# Fitting a nanobody to the helical face of a DUF327 protein

A helical surface that mixes hydrocarbon with charge poses a chemical problem: a binder must cover the nonpolar side chains while leaving their charged neighbours either water or a polar partner. The target here, a DUF327 domain-containing protein from Eubacteriales, has such a surface, with tyrosines, valines and leucines lying among lysines and acidic residues.

Target sequence: MKIQGVNSNRMVELKDNRIQTKNDFSDNLMKSYQSATKEELENYIKEIKKKGSRLAATKSYVDVKNYKETIKKYLKTVVEYTYSLNKNLGFWENQYYSTVDTINEKLEELTKEILKEEKETLKISSAIDNIQGLLVDIYK

Starting nanobody (VHH): QVQLVESGGGLVQPGRSLRLSCAASGYTLSNRAVAWYRQAPGKQRELVASIDQLDITIYADSVKGRFTISRDNGKNTVYLQMNSLKPEDTAVYYCNVIGEDYWGQGTQVTVSS

Predicted starting complex, target first:
């Protein structure tokens, strides 16, 4: 689903002028929910970046575990946010779940690398950068 | 050959519980997103719950707090625990691998007094 086509709500609001008061109440509730969810997503992205930097520096299993846990919280919020916006169709795009599958693969690779006695710094940093890009792309 | 087999449906009284199972053969569910859908007579198939490759779950509003989707990778099986069943939950329940065309035959759940 293209973001540019979605961010143009001109036709929806203009089509139902007669029930504007009811729509205004419903729109305010949805806007409040969407704003809180969007802020939560942005906070998770910042937290994931911090934990990714820490993980790259420490190369510890504890930091992998914390990094993965925060990513899961972010993805839960993304899925709930997306579902609230598009309850009818488009939510089930193969691209979203394919991207989650790729993120999972990169997380497994990262965990395996962290458990090695001789850790390859470039593999760790590359996985973290790739995951960060995928997480941002899912949101947008 | 990929097969998904739903089981655990039946006739139960309102307020009771059922646990549905979606077992796969020829396909590994542990790295895939799986969903439960339901279809009542004369209605469109609707999402009930899903669980993705990271065990992230979504529930339809009508079942939140009553249903729980879970995965047992050792048994290559996805479950739907259905508590506090209502007559409105009467439907054929299907499991599906999201993003692919792998469907089971469904299992009937009937909730009536």
């Amino acid at each position: 689903m293209k973001i540019q086509g979605v961010n143009s709500n001109r036709m929806v609001e203009l089509k139902d002028n007669r029930i504007q008061t009811k729509n205004d109440f419903s729109d305010n509730l949805m806007k409040s929910y969407q704003s809180a969810t969007k802020e939560e997503l942005e906070n998770y992205i910042k937290e994931i970046k911090k934990k990714g930097s820490r993980l790259a520096a420490t190369k510890s299993y504890v930091d992998v575990k914390n990094y993965k846990e925060t990513i899961k919280k972010y993805l839960k919020t993304v899925v709930e946010y997306t579902y609230s916006l598009n309850k009818n169709l488009g939510f089930w795009e193969n691209q979203y779940y394919s991207t989650v599958d790729t993120i999972n693969e990169k997380l497994e690779e990262l965990t395996k690398e962290i458990l090695k006695e001789e850790k390859e710094t470039l593999k760790i940093s590359s996985a973290i950068d790739n995951i960060q890009g995928l997480l941002v792309d899912i949101y947008k | 050959q990929v097969q998904l087999v739903e089981s655990g449906g039946g006739l139960v009284q309102p307020g009771r519980s059922l646990r549905l199972s979606c077992a796969a053969s020829g396909y590994t569910l542990s790295n895939r997103a799986v969903a439960w859908y339901r279809q009542a007579p004369g209605k469109q198939r609707e999402l009930v719950a899903s669980i993705d490759q990271l065990d992230i779950t979504i529930y339809a509003d009508s079942v939140k707090g009553r249903f729980t989707i879970s995965r047992d990778n050792g048994k290559n099986t996805v479950y739907l625990q259905m508590n506090s069943l209502k007559p409105e939950d009467t439907a054929v329940y299907y499991c599906n691998v999201i993003g692919e065309d792998y469907w089971g035959q469904g299992t009937q759940v009937t909730v009536s007094s």

The structures, and every verdict on whether binding rises, falls or holds, are computed rather than measured. Numbering runs sequentially along each chain and follows no antibody scheme. Each candidate carries mutations in the binder and is compared with the baseline, the best design so far.

## The loops around target Tyr97

The first candidate is p.Ala33Leu, in CDR1, where the alanine rests against target Tyr97. The modelled interface deteriorates sharply, and alanine stays. No reliable binding pose emerges, so it is only an inference that leucine is too large for the space beside the ring.

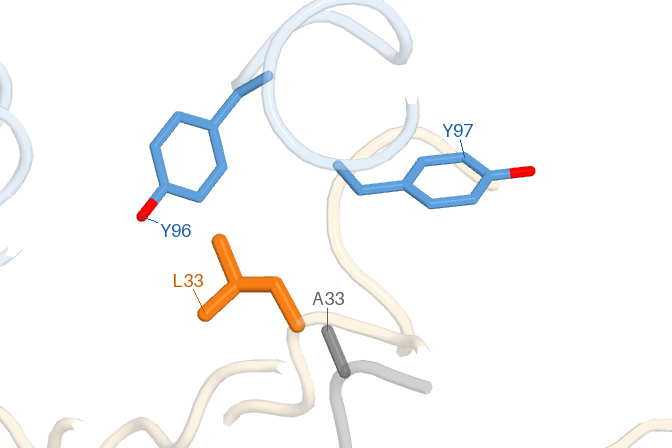
The p.Ala33Leu site, with the old side chain in gray, the new one in orange, and target Tyr96 and Tyr97 in blue. Dashes in these pictures mark polar contacts in a single prediction; the description keeps to bonds found in a majority of the models.

In p.Leu54Phe/p.Gly99Ser, the CDR2 leucine starts against target Lys72, Val100 and Asn104, while the CDR3 glycine only grazes target Asn94. The pair brings a large predicted loss and is dropped. The model cannot place this binder with confidence. The ring may crowd the helices, or serine may restrict the loop, but their effects cannot be separated here.

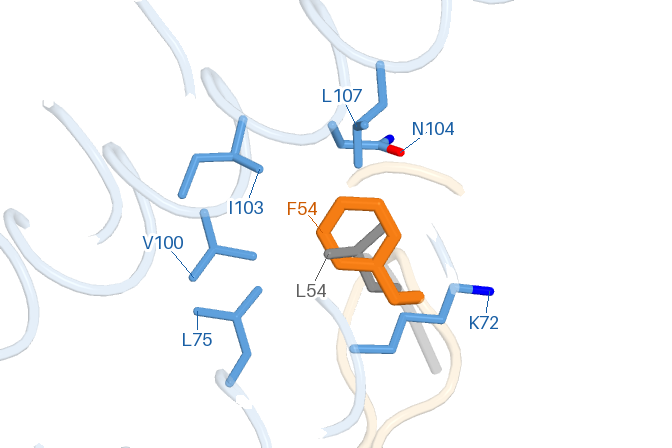
The p.Leu54Phe mutation laid onto the earlier pose, near target Lys72, Val100 and Asn104.

Next, p.Gly99Leu changes that same glycine beside target Asn94. The modelled interface improves, and this becomes the baseline. Binder Leu99 now lies against target Asn94 and Tyr97, probably covering surface that glycine, with no side chain, leaves open.

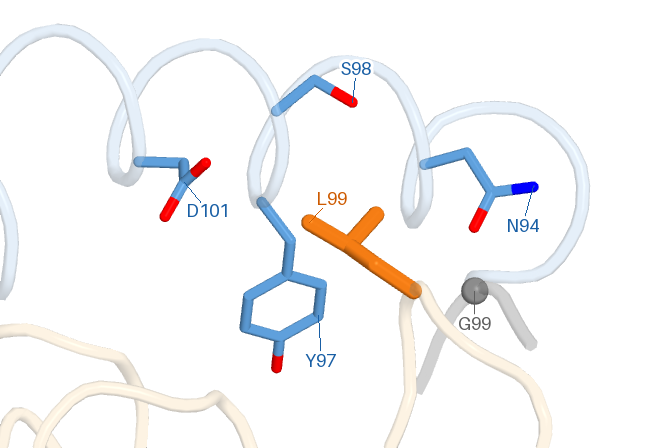
The p.Gly99Leu site with target Asn94, Tyr97 and Ser98.

One position earlier, p.Ile98Pro replaces an isoleucine touching target Glu93 and Tyr97. Predicted binding is essentially unchanged, so the baseline stands. Proline keeps only the Tyr97 contact, the pose shifts, and binder Asp52 meets target Tyr96. These differences may roughly cancel.

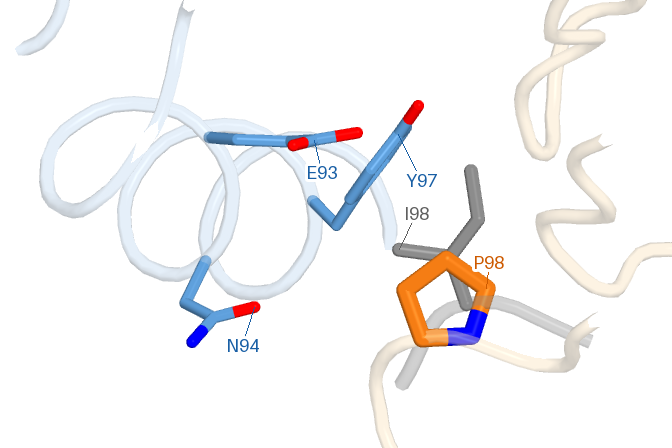
The p.Ile98Pro site with target Glu93, Asn94 and Tyr97.

## CDR1 and CDR2 across the helices

The candidate p.Asn31Arg/p.Ile56Gln alters a CDR1 asparagine that brushes target Asp101, Asn104 and Glu108, and a CDR2 isoleucine lying on target Lys72, Leu75 and Lys76. By the model it is far less likely to bind, and neither mutation is kept. There is no dependable pose to inspect. Lysine has a hydrocarbon stem beneath its charge, so this patch may suit isoleucine better than polar glutamine, although the arginine could also be responsible.

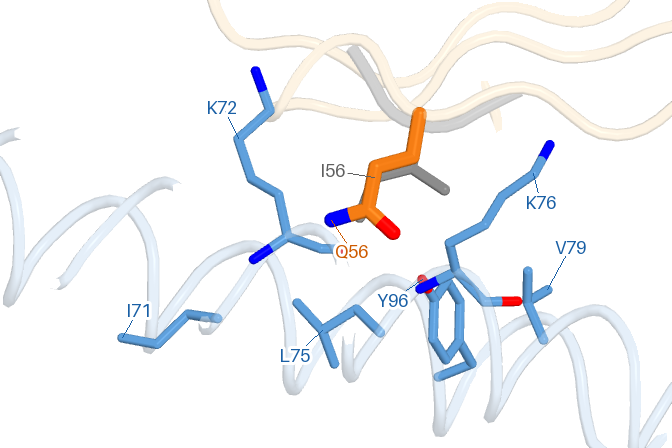
The p.Ile56Gln mutation laid onto the earlier pose, near target Lys72, Leu75 and Lys76.

With p.Arg32Lys/p.Ile56Val, the same isoleucine on that patch is shortened, and a CDR1 arginine with no steady partner becomes lysine. The result is a predicted gain, and both mutations enter the baseline. Valine touches the same three target residues, while binder Lys32 likewise finds no lasting contact. The contacts do not explain the gain, and neither mutation can take sole credit.

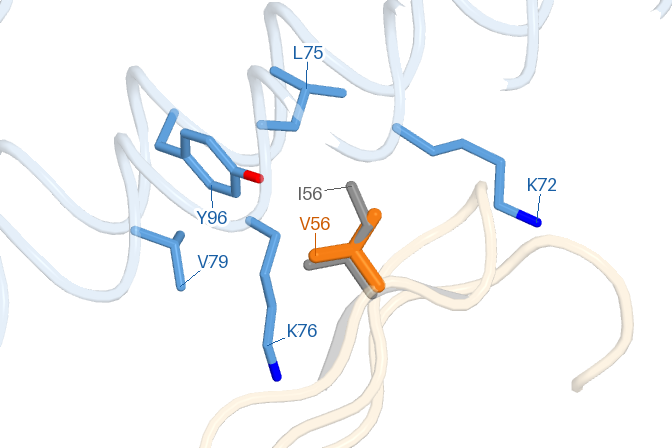
The p.Ile56Val site with target Lys72, Leu75 and Lys76.

The pair p.Ala33Val/p.Ile58Thr changes the alanine on target Tyr97 and a CDR2 isoleucine on target Val79 and Tyr83. Predicted binding is greatly reduced, and the pair is set aside. In a shifted pose, valine still meets Tyr97, while threonine trades Tyr83 for target Glu80. Binder Leu54 gains a backbone hydrogen bond to target Lys72, but binder Ser50 and Asp52 lose their hydrogen bonds to target Tyr97 and Tyr96. Added bulk at 33, reduced hydrocarbon at 58, or both may be the cause.

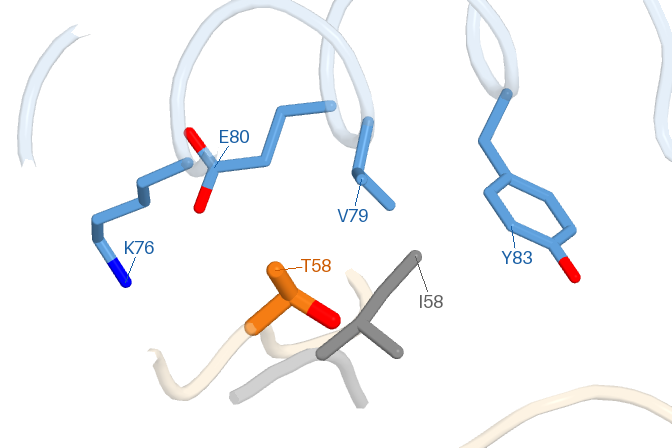
The p.Ile58Thr site with target Val79, Glu80 and Tyr83.

In p.Ala33Ile/p.Gln53Trp, the alanine on target Tyr97 changes alongside a CDR2 glutamine, which hydrogen-bonds to that tyrosine's backbone and touches target Val100, Asp101 and Asn104. The modelled interface deteriorates severely, leaving the baseline in place. Isoleucine contacts target Tyr97 and Val100, and tryptophan spreads over target Val100, Ile103, Asn104 and Leu107. However, the pose moves, the glutamine's hydrogen bond disappears, and binder Leu54 leaves target Val100 and Asn104. The larger side chains seem to win contacts by displacing existing ones.

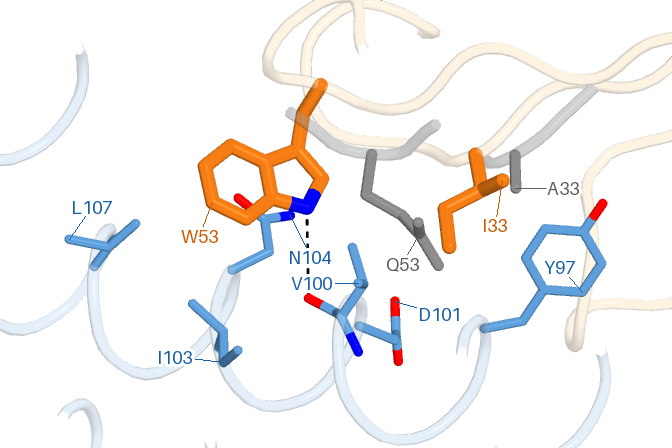
The p.Ala33Ile/p.Gln53Trp sites with target Tyr97, Val100, Asn104 and Leu107.

## The patches at target Glu93 and Val79

The mutation p.Ile98Pro now appears on the baseline carrying Lys32 and Val56, where the isoleucine still touches target Glu93 and Tyr97. By the model, binding is about as likely as before, and isoleucine is retained. Proline again contacts only Tyr97, suggesting that this position's contact with Glu93 contributes little.

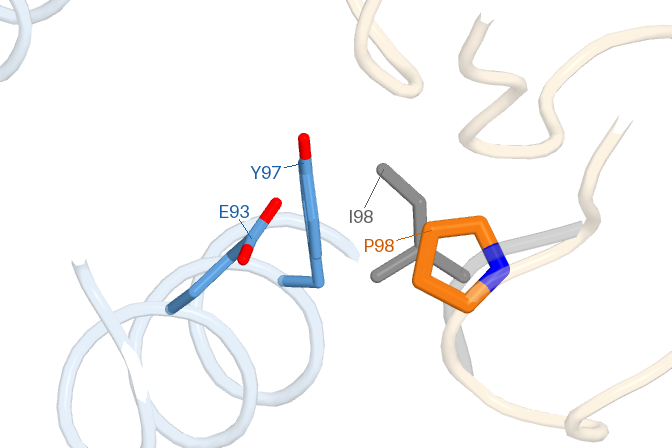
The p.Ile98Pro site with target Glu93 and Tyr97.

The candidate p.Ile58Leu swaps the isoleucine on target Val79 and Tyr83 for its isomer. Predicted binding is improved, and leucine joins the baseline. It keeps both contacts and adds target Glu80 and Leu89. Binder Lys64, in the framework, forms a salt bridge with Glu80, though binder Asp52 loses its hydrogen bond to target Tyr96. Leucine branches one carbon farther from the backbone, which probably fits the same amount of hydrocarbon more closely to this patch.

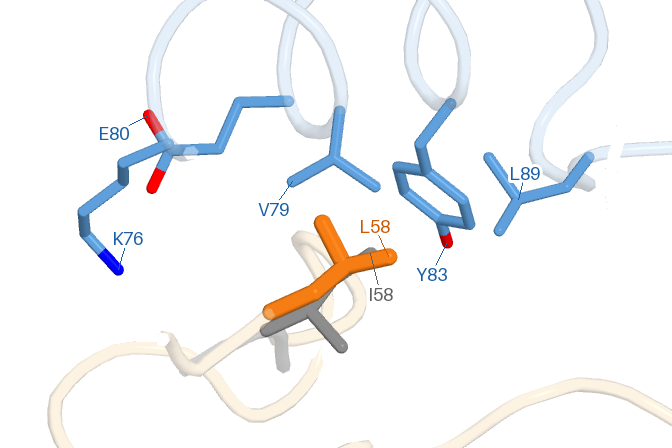
The p.Ile58Leu site with target Val79, Glu80, Tyr83 and Leu89.

## The CDR2 surface and the CDR3 rim

With p.Asp52Met, a longer, uncharged side chain replaces the CDR2 aspartate against target Tyr97 and Val100. A large predicted loss follows, so aspartate stays. No trustworthy pose is found. Although methionine might seem suited to these neighbours, the position may need a short or polar residue.

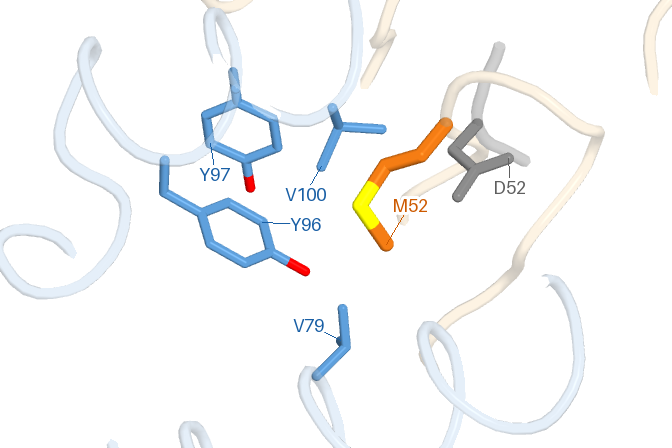
The p.Asp52Met site with target Tyr96, Tyr97 and Val100.

The pair p.Leu58Thr/p.Asp101Gly alters the leucine on target Val79, Glu80, Tyr83 and Leu89, and a CDR3 aspartate that skims target Gln4 and Asn7. This candidate is much less likely to bind, by the model, and is discarded. Threonine holds only Val79 and Tyr83, and glycine has no stable partner. Binder Asp52 regains its bond to target Tyr96, but the salt bridge to target Glu80 goes, as do contacts from binder Tyr37 and Ile98 to target Glu93. Poorer packing at 58 is plausible, though glycine could also loosen CDR3.

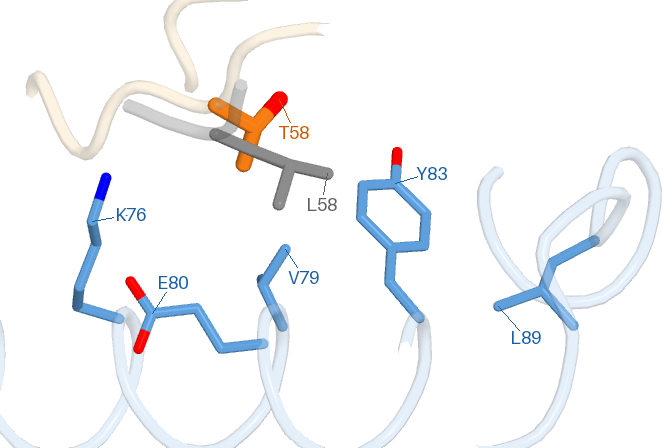
The p.Leu58Thr site with target Val79, Glu80, Tyr83 and Leu89.

On its own, p.Asp101Asn removes the charge from that binder aspartate near target Gln4 and Asn7. Predicted binding holds about level, and the mutation is not adopted. Asparagine makes no persistent contact, so the charge appears dispensable. This points toward threonine in the previous loss, without clearing glycine.

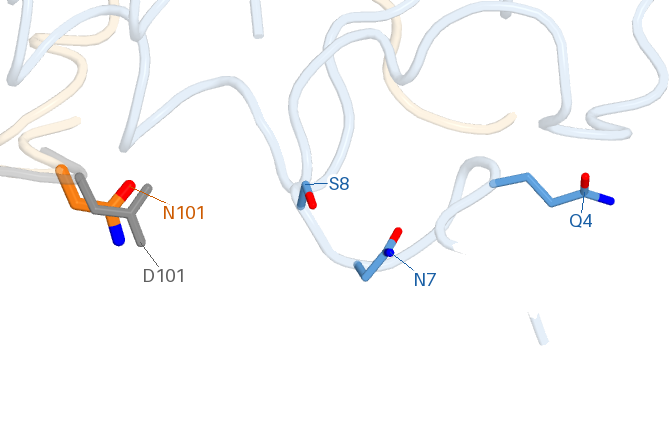
The binder's p.Asp101Asn site with target Gln4, Asn7 and Ser8.

Next comes p.Leu54Phe alone, at a leucine now resting on target Val100, Asn104 and Leu107. The modelled interface deteriorates greatly, and leucine remains. The ring adds target Ile71, Leu75 and Ile103, and new hydrogen bonds form elsewhere. Yet binder Gln53 loses its bond to the backbone of target Tyr97, and binder Leu47 leaves target Tyr83. Accommodating the ring probably disturbs interactions worth more than those it adds.

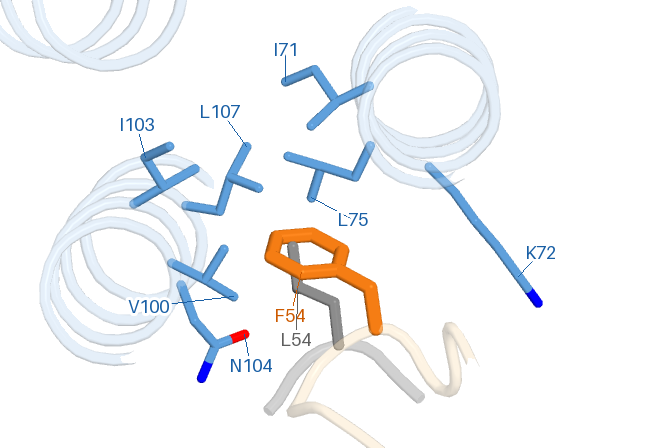
The p.Leu54Phe site with target Ile71, Leu75, Val100, Ile103 and Leu107.

The mutation p.Ser50His enlarges a CDR2 serine that hydrogen-bonds to target Tyr97. Predicted binding is reduced, so serine is kept. Histidine also bonds to the tyrosine and lies against it, but binder Leu47, Asp52 and Leu58 lose contact with target Tyr83, Val100 and Leu89, respectively. The ring may prop the neighbouring surfaces apart.

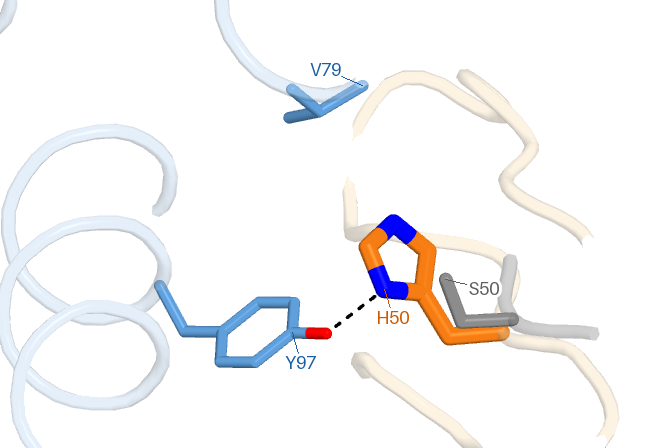
The p.Ser50His site with target Val79 and Tyr97.

In CDR3, p.Leu99Tyr/p.Asp101Ser replaces the leucine on target Asn94, Tyr97 and Ser98, and the aspartate at the fringe of target Gln4 and Asn7. The outcome is a predicted loss, and neither is carried forward. Tyrosine retains only Ser98, serine has no steady contact, and binder Tyr37 and Leu58 lose their links to target Glu93 and Leu89. Tyrosine may fit less well than leucine, although its effect is not isolated.

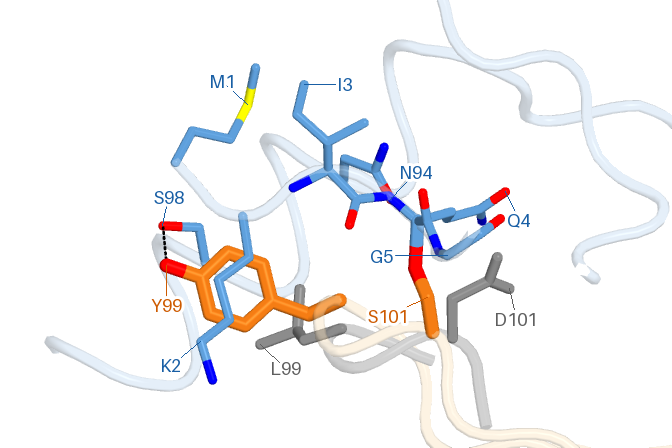
The p.Leu99Tyr/p.Asp101Ser sites with target Ile3, Gln4, Asn94 and Ser98.

The candidate p.Leu58Trp puts a double ring where leucine meets target Val79, Glu80, Tyr83 and Leu89. By the model it is less likely to bind, and the baseline stands. Tryptophan misses Leu89 and the pose shifts, breaking the salt bridge from binder Asp61 to target Lys87 and the contacts of binder Tyr37 and Ile98 with target Glu93. Shape appears to matter more here than sheer hydrophobic area.

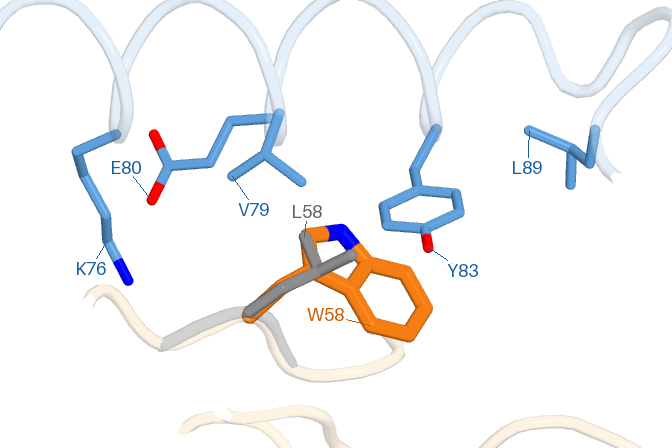
The p.Leu58Trp site with target Val79, Glu80, Tyr83 and Leu89.

## The whole interface

The best design is p.Arg32Lys/p.Ile56Val/p.Ile58Leu/p.Gly99Leu. It shows a large predicted gain over the start, and its interface is modelled with confidence.

Final sequence: QVQLVESGGGLVQPGRSLRLSCAASGYTLSNKAVAWYRQAPGKQRELVASIDQLDVTLYADSVKGRFTISRDNGKNTVYLQMNSLKPEDTAVYYCNVILEDYWGQGTQVTVSS

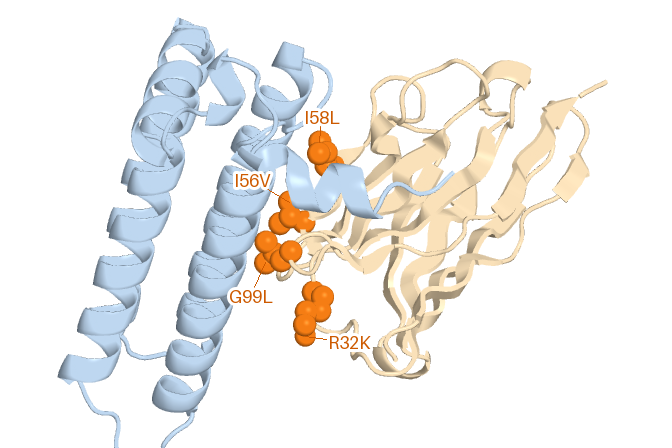
The final complex, with the target pale blue, the binder pale orange, and side chains that differ from the start as orange spheres.

The predictions favor medium-sized aliphatic side chains at the binder's packing positions: Leu58 on target Val79, Tyr83 and Leu89, Leu99 on target Asn94, Tyr97 and Ser98, and Leu54 on target Val100, Asn104 and Leu107. Binder Val56, against target Lys72 and Lys76, is supported only together with Lys32.

Around target Tyr97, they favor keeping the binder's small Ala33, Ser50 and Asp52, with Gln53 bonding to the target backbone. Polar links complete the modelled interface: binder Tyr37 and Thr57 hydrogen-bond to target Glu93 and Lys76, and binder Asp61 and Lys64 pair with target Lys87 and Glu80. The binder tolerates proline at 98 and asparagine at 101 without predicted benefit.

The model argues against extra bulk at binder positions 33 and 50, methionine at 52, phenylalanine at 54 and tryptophan at 58. Tryptophan at 53, glutamine at 56, threonine at 58 and tyrosine at 99 are also suspect, though seen only in pairs. On this surface, the predictions favor added contact when it leaves the surrounding fit largely intact.